Scientist: The target is a RimJ/RimL family protein N-acetyltransferase from Pseudonocardiaceae: MIVLRKVDDAAVERLLDLAVADADPADVMPPGWTADRPDEFRDFYRGFQDDAYEIVRDDRTVGMIRLTAEGETGIWVARRARGDGVGLAALRRVIEQAPRRGVTTIVADTTTGNTAALTVLRKAGATLDVDGARVLARITVPVGTVPAESPPDSPEPPPTRLDGGVGT

The starting nanobody, numbered sequentially along its chain, is: QVQLVESGGGMVQPGGSLRLSCAASGFTIRFYWMSWVRRAPGKGPEWVSTIFVANSRTNYADSVKGRFTISRDNAKNTLYLQMNSLKPEDTALYYCAAQRSFSRHDHWGQGTQVTVSS

Folding the sequences together gives this model.
């Protein structure tokens, strides 16, 4: 089961540990980062904590997904968790959270060569606008997702995200 | 054709200032994480700064915080790095990089040289 957890300072440390142990440096922001420079990682992720979510599978952090106020989404997933449906599950959680964030359209930018990202985006209901090698994906957030007006004891769904360019 | 072209490098004395530019063509920088990365002689790449797509948040490596400012002009499709209080250890080839929001496919420029020496 995939759960999203909002990134705080403790989550940044878990994501750093995950990035050191099980990520390609090129998949992990910031660009050019290497595992022997943990303070660059912390500085980078501190700058967008409000938009970022840990992807948690079976009580383990497996990646990070973001959703900004403008509706931009992006993701990375640890190598050992790729190809396991994590990206699509995380994106579906982000779609559930989008109305609470005031987001009516989710946008993602990828390439025609990133078949894993395209598959996830299509399965999540994105419309794809192809221009050369560039693909702009749009997901219109369904109006009906807003009025989960509360069964009285329903827990709030956790914030959610997507697998961008990292395995299916 | 996607292209990133850096300019504005040069030689400057310690304590001086430079402004780097990165002109993008073939794509719209508004939808990308735009970063500056530098490579000092004999060293690997070092992240310097990023400006994010939405809400224009900015991040800096601790080694440059308070001295460097990243910015962009979406109308000119250009990224900037204002570098103040330059030190000899800032000597490097400076690259701009564009990272897609959803997937990794980094585009890199060819770099512009910054040399800080007496």

Colleague: All structures and binding changes here are computed predictions, not measurements.

Scientist: In CDR3, binder S101 hydrogen-bonds to target R66, E72 and D109. Is S101G expected to enhance or reduce affinity?

Colleague: It is expected to do neither, so the starting design remains our baseline. Glycine keeps only the backbone bond to target R66, which suggests that serine's other contacts add little net benefit.

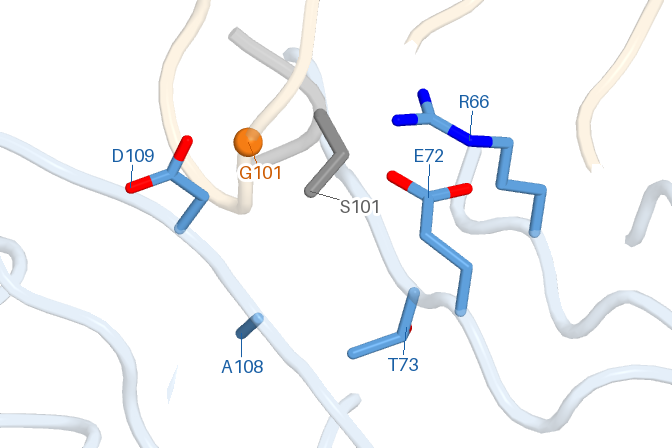
Binder S101G near target R66, E72 and D109, with the old side chain gray, the new residue orange and target residues blue. In every panel, a dashed line is a polar contact in that particular model; the discussion ignores those that don't recur across predictions.

Scientist: In CDR2, binder A54 rests against target E70. Is the nanobody a worse binder after A54N?

Colleague: No, it is predicted to bind better, and this variant becomes the baseline. Asparagine keeps that contact and adds a hydrogen bond to E70. A longer, polar side chain probably suits this acidic neighbor.

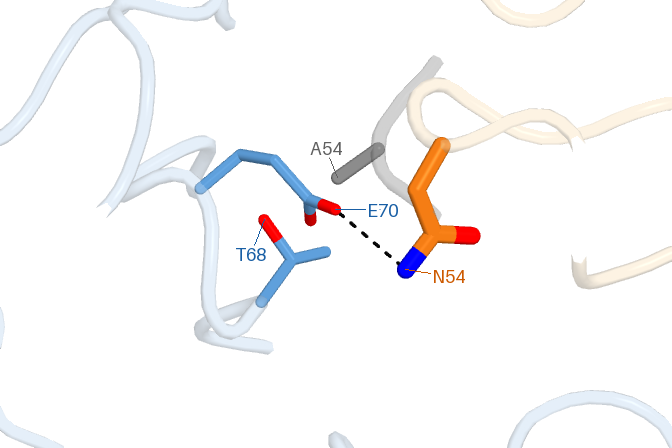
Binder A54N beside target T68 and E70.

Scientist: Binder R57, also in CDR2, forms salt bridges with target D50 and D51 and bonds to the backbone of G47. Should we expect R57G to improve binding?

Colleague: No, expect a steep decline, so R57 stays. The variant has no reliable bound arrangement. Glycine removes a positive charge facing acidic residues and may also loosen the loop.

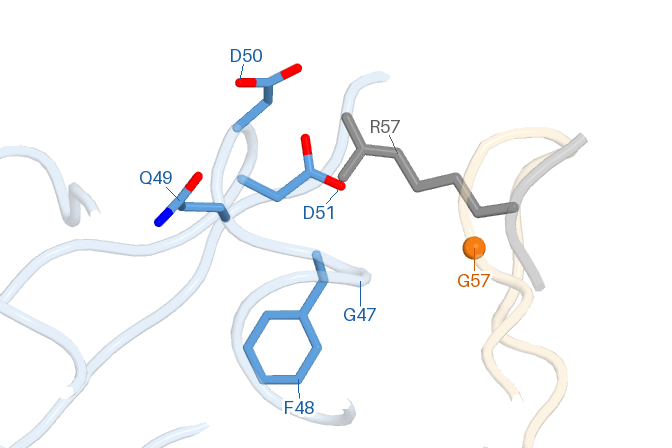
Binder R57G with target G47, D50 and D51.

Scientist: Binder S35 in CDR1 has no consistent target contact. Does S35K outperform the baseline?

Colleague: It underperforms badly in the prediction, with no convincing placement on the target, so serine stays. This position usually has little room, and a long, charged lysine may not fit.

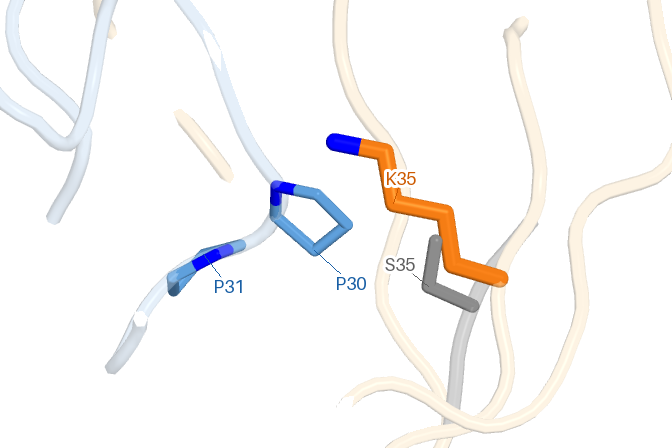
Binder S35K near target P30 and P31.

Scientist: Binder F52 in CDR2 lies against target F44 and F48. Is F52N expected to raise or lower affinity?

Colleague: It is expected to raise it, and joins A54N in the baseline. Asparagine only grazes target E70, but binder W33 now meets target E72, binder T50 reaches target F48, and binder W47 gains a backbone hydrogen bond to target E40. Binder E46 loses target R37. Removing the bulky ring may let its neighbors settle closer.

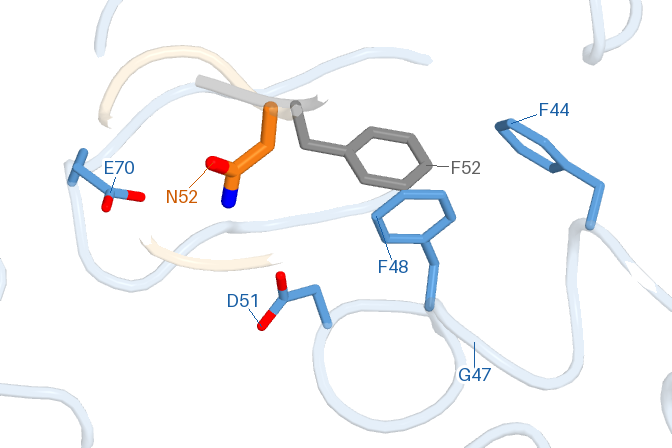
Binder F52N with target F44, F48 and E70.

Scientist: Binder H105 in CDR3 touches target P31. Is binding worse after H105L?

Colleague: No, predicted binding is about the same, and the baseline keeps histidine. Leucine also touches P31, apparently an adequate substitute. A new hydrogen bond from binder Y32 to target D109 brings no clear gain.

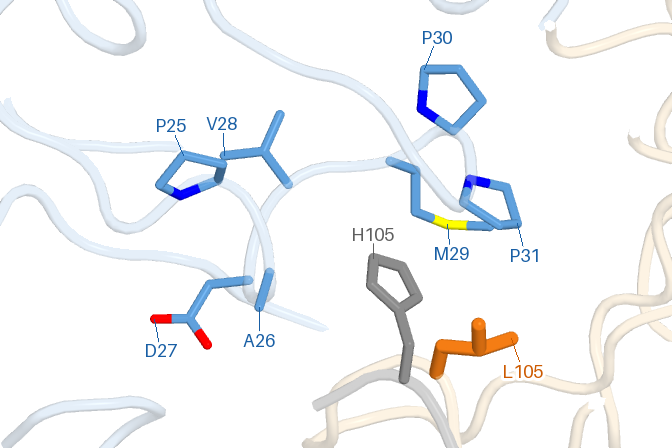
Binder H105L beside target M29, P30 and P31.

Scientist: Binder F31 in CDR1 contacts target L136. If we introduce F31V, should we expect improvement?

Colleague: No, expect no meaningful change, so F31 stays. Valine makes no lasting target contact. Elsewhere, binder R57 gains target D50, while binder W33 loses target E72 and binder R104 loses its salt bridge to target D27. The ring's contact seems peripheral.

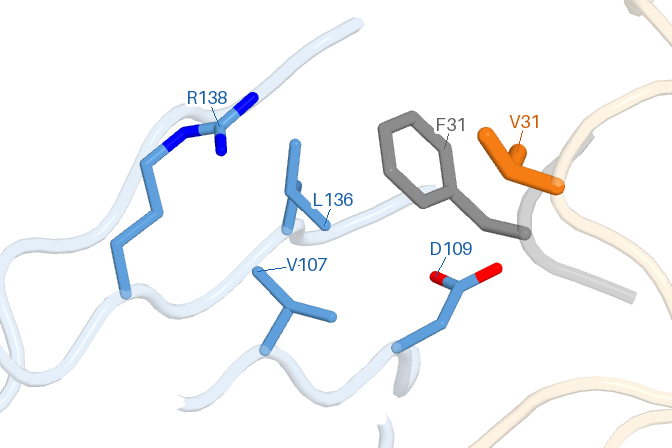
Binder F31V near target V107 and L136.

Scientist: Binder F102 in CDR3 nestles among target T73, G74, I75, A108, A117 and L121, with its backbone bonded to D109, T110 and N114. Is it correct that F102L outperforms the baseline?

Colleague: No, it is predicted to fall far short, and is dropped. Leucine keeps the backbone bonds but loses target T73, G74 and I75, and other binder contacts with target M29 and P31 disappear. Hydrophobicity alone seems insufficient, as this pocket probably needs the larger, flat ring.

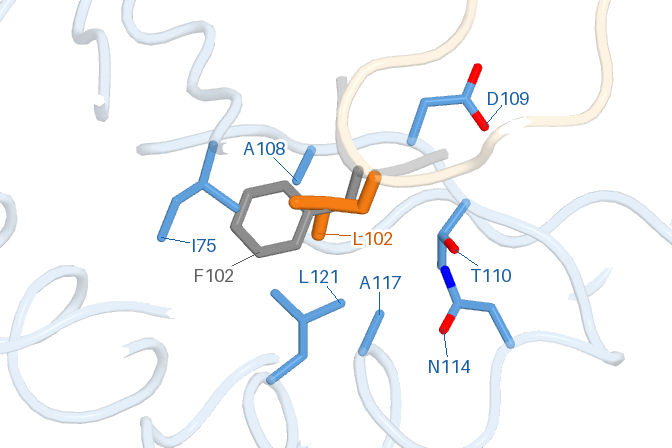
Binder F102L among target I75, A108, A117 and L121.

Scientist: Binder T50 in CDR2 sits against target F44 and F48. Is T50I expected to strengthen or weaken binding?

Colleague: It is expected to weaken it greatly, so threonine stays. No dependable complex emerges to show why. Isoleucine would seem to suit aromatic neighbors, but its extra bulk or the missing hydroxyl may spoil a close fit.

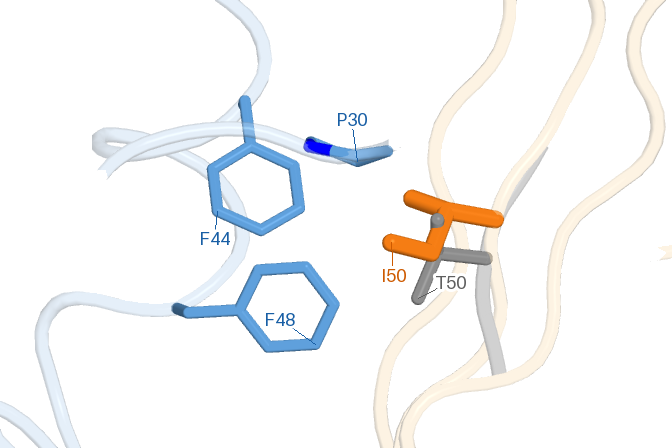
Binder T50I with target P30, F44 and F48.

Scientist: Binder N54 in CDR2 now rests on target E70. Does N54Y make a worse binder than the baseline?

Colleague: No, modelled binding is similar, and asparagine stays. Tyrosine touches target E70 and P158, the nanobody shifts, and binder S101 loses target A108. The position seems to accept hydrogen-bonding side chains of quite different sizes.

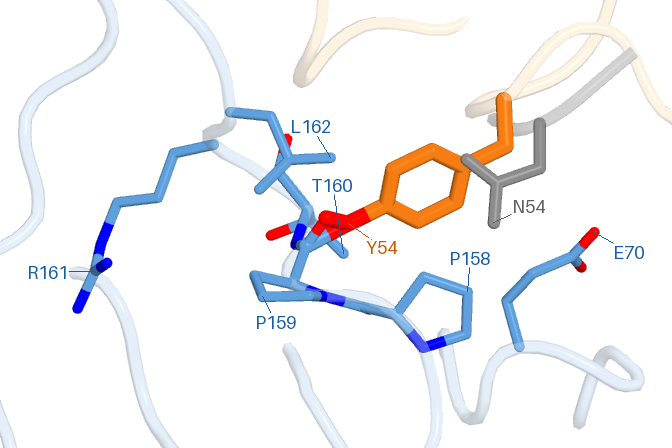
Binder N54Y near target E70 and P158.

Scientist: Binder R104 in CDR3 forms salt bridges with target D24 and D27 and touches A26. Should we expect R104V to help?

Colleague: No, expect little change, so R104 stays. Valine merely brushes the target, while binder R57 gains target D50 and binder P45 loses target G32. The salt bridges may be worth little because water competes for those charges.

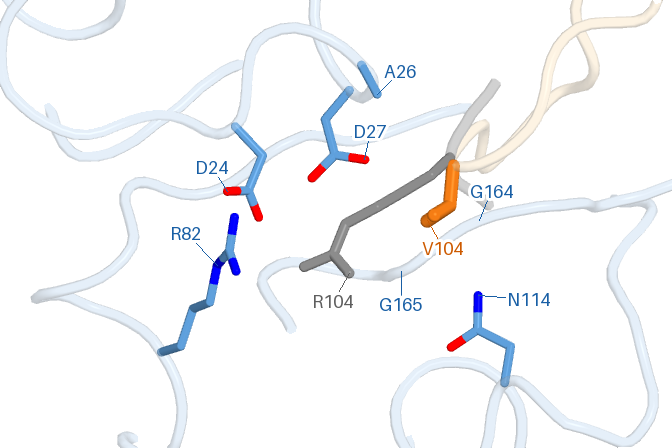
Binder R104V with target D24, A26 and D27.

Scientist: Back at binder H105, which lies against target P31, does H105F outperform the baseline?

Colleague: No, its predicted binding is far poorer, and it is set aside. Phenylalanine touches target P30 and P31, but the nanobody moves. Despite some new contacts, binder W33 loses target E72, binder S35 loses target P31, and binder W47 loses its bond to target E40. The larger ring may push the interface out of register.

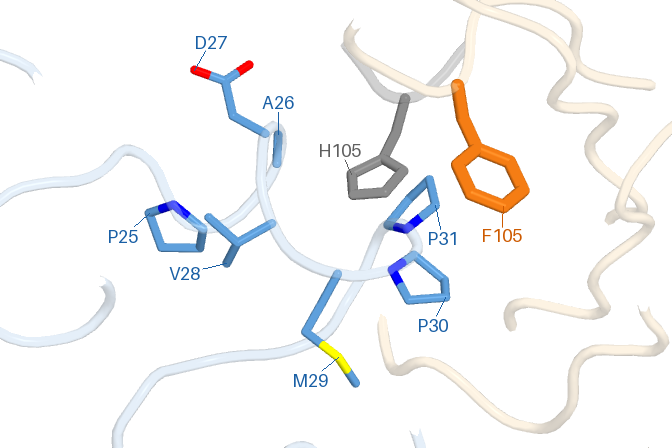
Binder H105F beside target P30 and P31.

Scientist: Binder F102 fills the pocket around target I75, A117 and L121. Is F102H expected to enhance or reduce affinity?

Colleague: It is expected to reduce it sharply, so phenylalanine stays. The variant cannot be placed with confidence. Histidine is aromatic but smaller and more polar, so together with leucine it suggests that both size and nonpolar character matter.

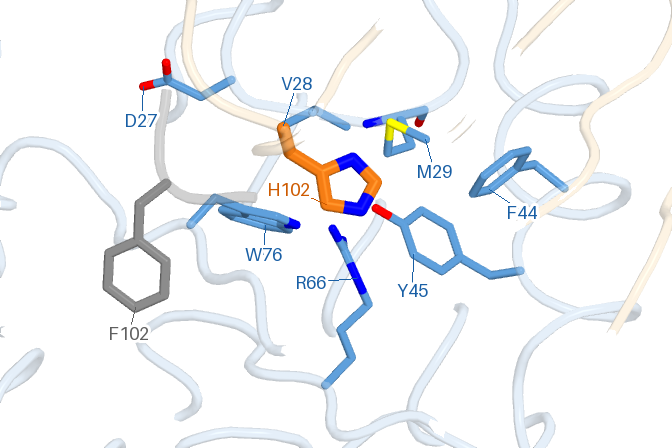
Binder F102H laid onto the baseline's pose, with target M29, F44, R66 and W76.

Scientist: Binder W33 in CDR1 contacts target M29, F48 and R66 and hydrogen-bonds to E72. Is the binder worse after W33Y?

Colleague: Yes, it is predicted to bind much worse, so W33 stays. Tyrosine keeps only target M29 and F48. The nanobody shifts, and binder V53 and N54 lose target E72 and E70, respectively. Tryptophan's broad ring and NH group probably link the hydrophobic and polar patches in a way tyrosine cannot.

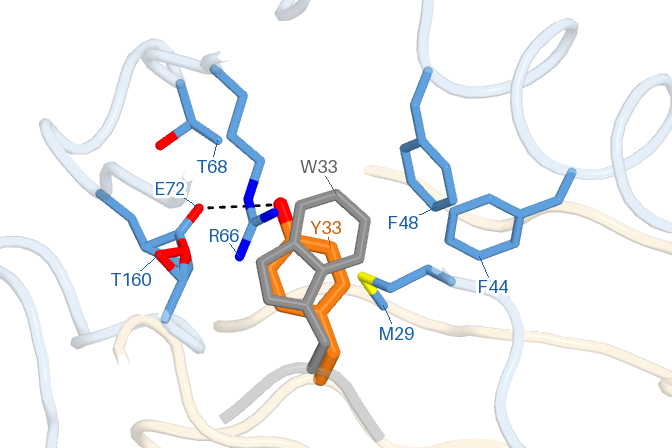
Binder W33Y with target M29, F48, R66 and E72.

Scientist: If we introduce H105M, where the binder's histidine meets target P31, should we expect improvement?

Colleague: No, expect a large decline, so histidine stays. There is no trustworthy bound structure, and the contacts don't explain why leucine is tolerated while methionine is not.

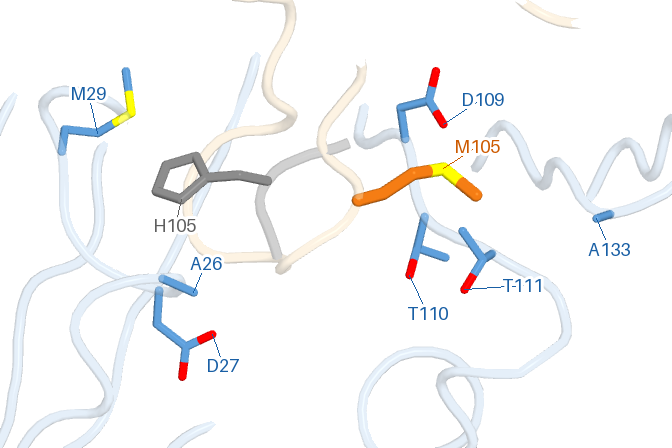
Binder H105M laid onto the baseline's pose, with target A26, D27, M29 and D109.

Scientist: Binder Q99 in CDR3 leans on target M29. Is it correct that Q99R outperforms the baseline?

Colleague: Yes, it is predicted to bind better, and the replacement is kept. Arginine retains that contact and adds hydrogen bonds to the backbone of target A26 and V28. Its longer reach and multiple donors likely suit the carbonyl oxygens there.

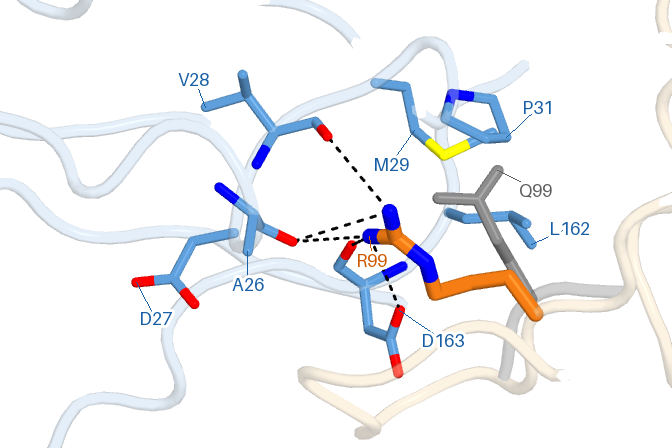
Binder Q99R with target A26, V28 and M29.

Scientist: Which design comes out best overall?

Colleague: The one carrying A54N, F52N and Q99R, which is predicted to bind far better than the start, with a confidently modelled interface: QVQLVESGGGMVQPGGSLRLSCAASGFTIRFYWMSWVRRAPGKGPEWVSTINVNNSRTNYADSVKGRFTISRDNAKNTLYLQMNSLKPEDTALYYCAARRSFSRHDHWGQGTQVTVSS

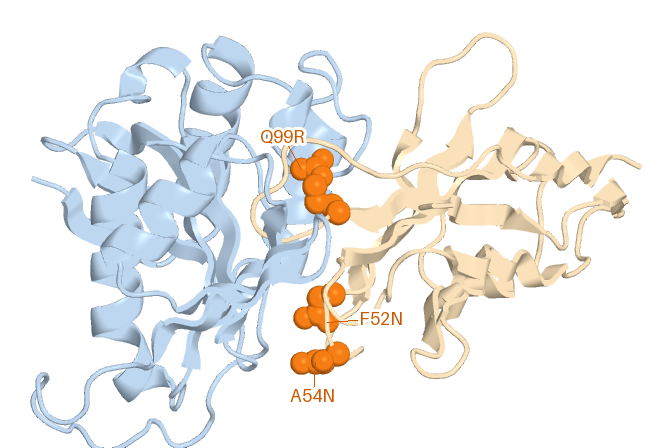
The whole final complex, with the target pale blue, the binder pale orange and the F52N, A54N and Q99R side chains as orange spheres.

Scientist: What does this target want from a binder?

Colleague: The predictions favor two aromatic anchors: binder F102 in the nonpolar pocket by target I75, A117 and L121, and binder W33 spanning target F48, R66 and E72. Around them, they favor threonine at binder position 50, asparagine over phenylalanine at 52, and a hydrogen-bonding side chain at 54 facing target E70. Arginine is preferred at 57, by target F48, and at 99, where it reaches the target backbone.

Binder positions 31, 101 and 104 tolerate the smaller residues tried, without gain. The predictions argue against shrinking either anchor, removing the side chain at 57, or placing lysine at 35 or isoleucine at 50. At 105, beside target P31, they favor histidine or leucine over phenylalanine or methionine.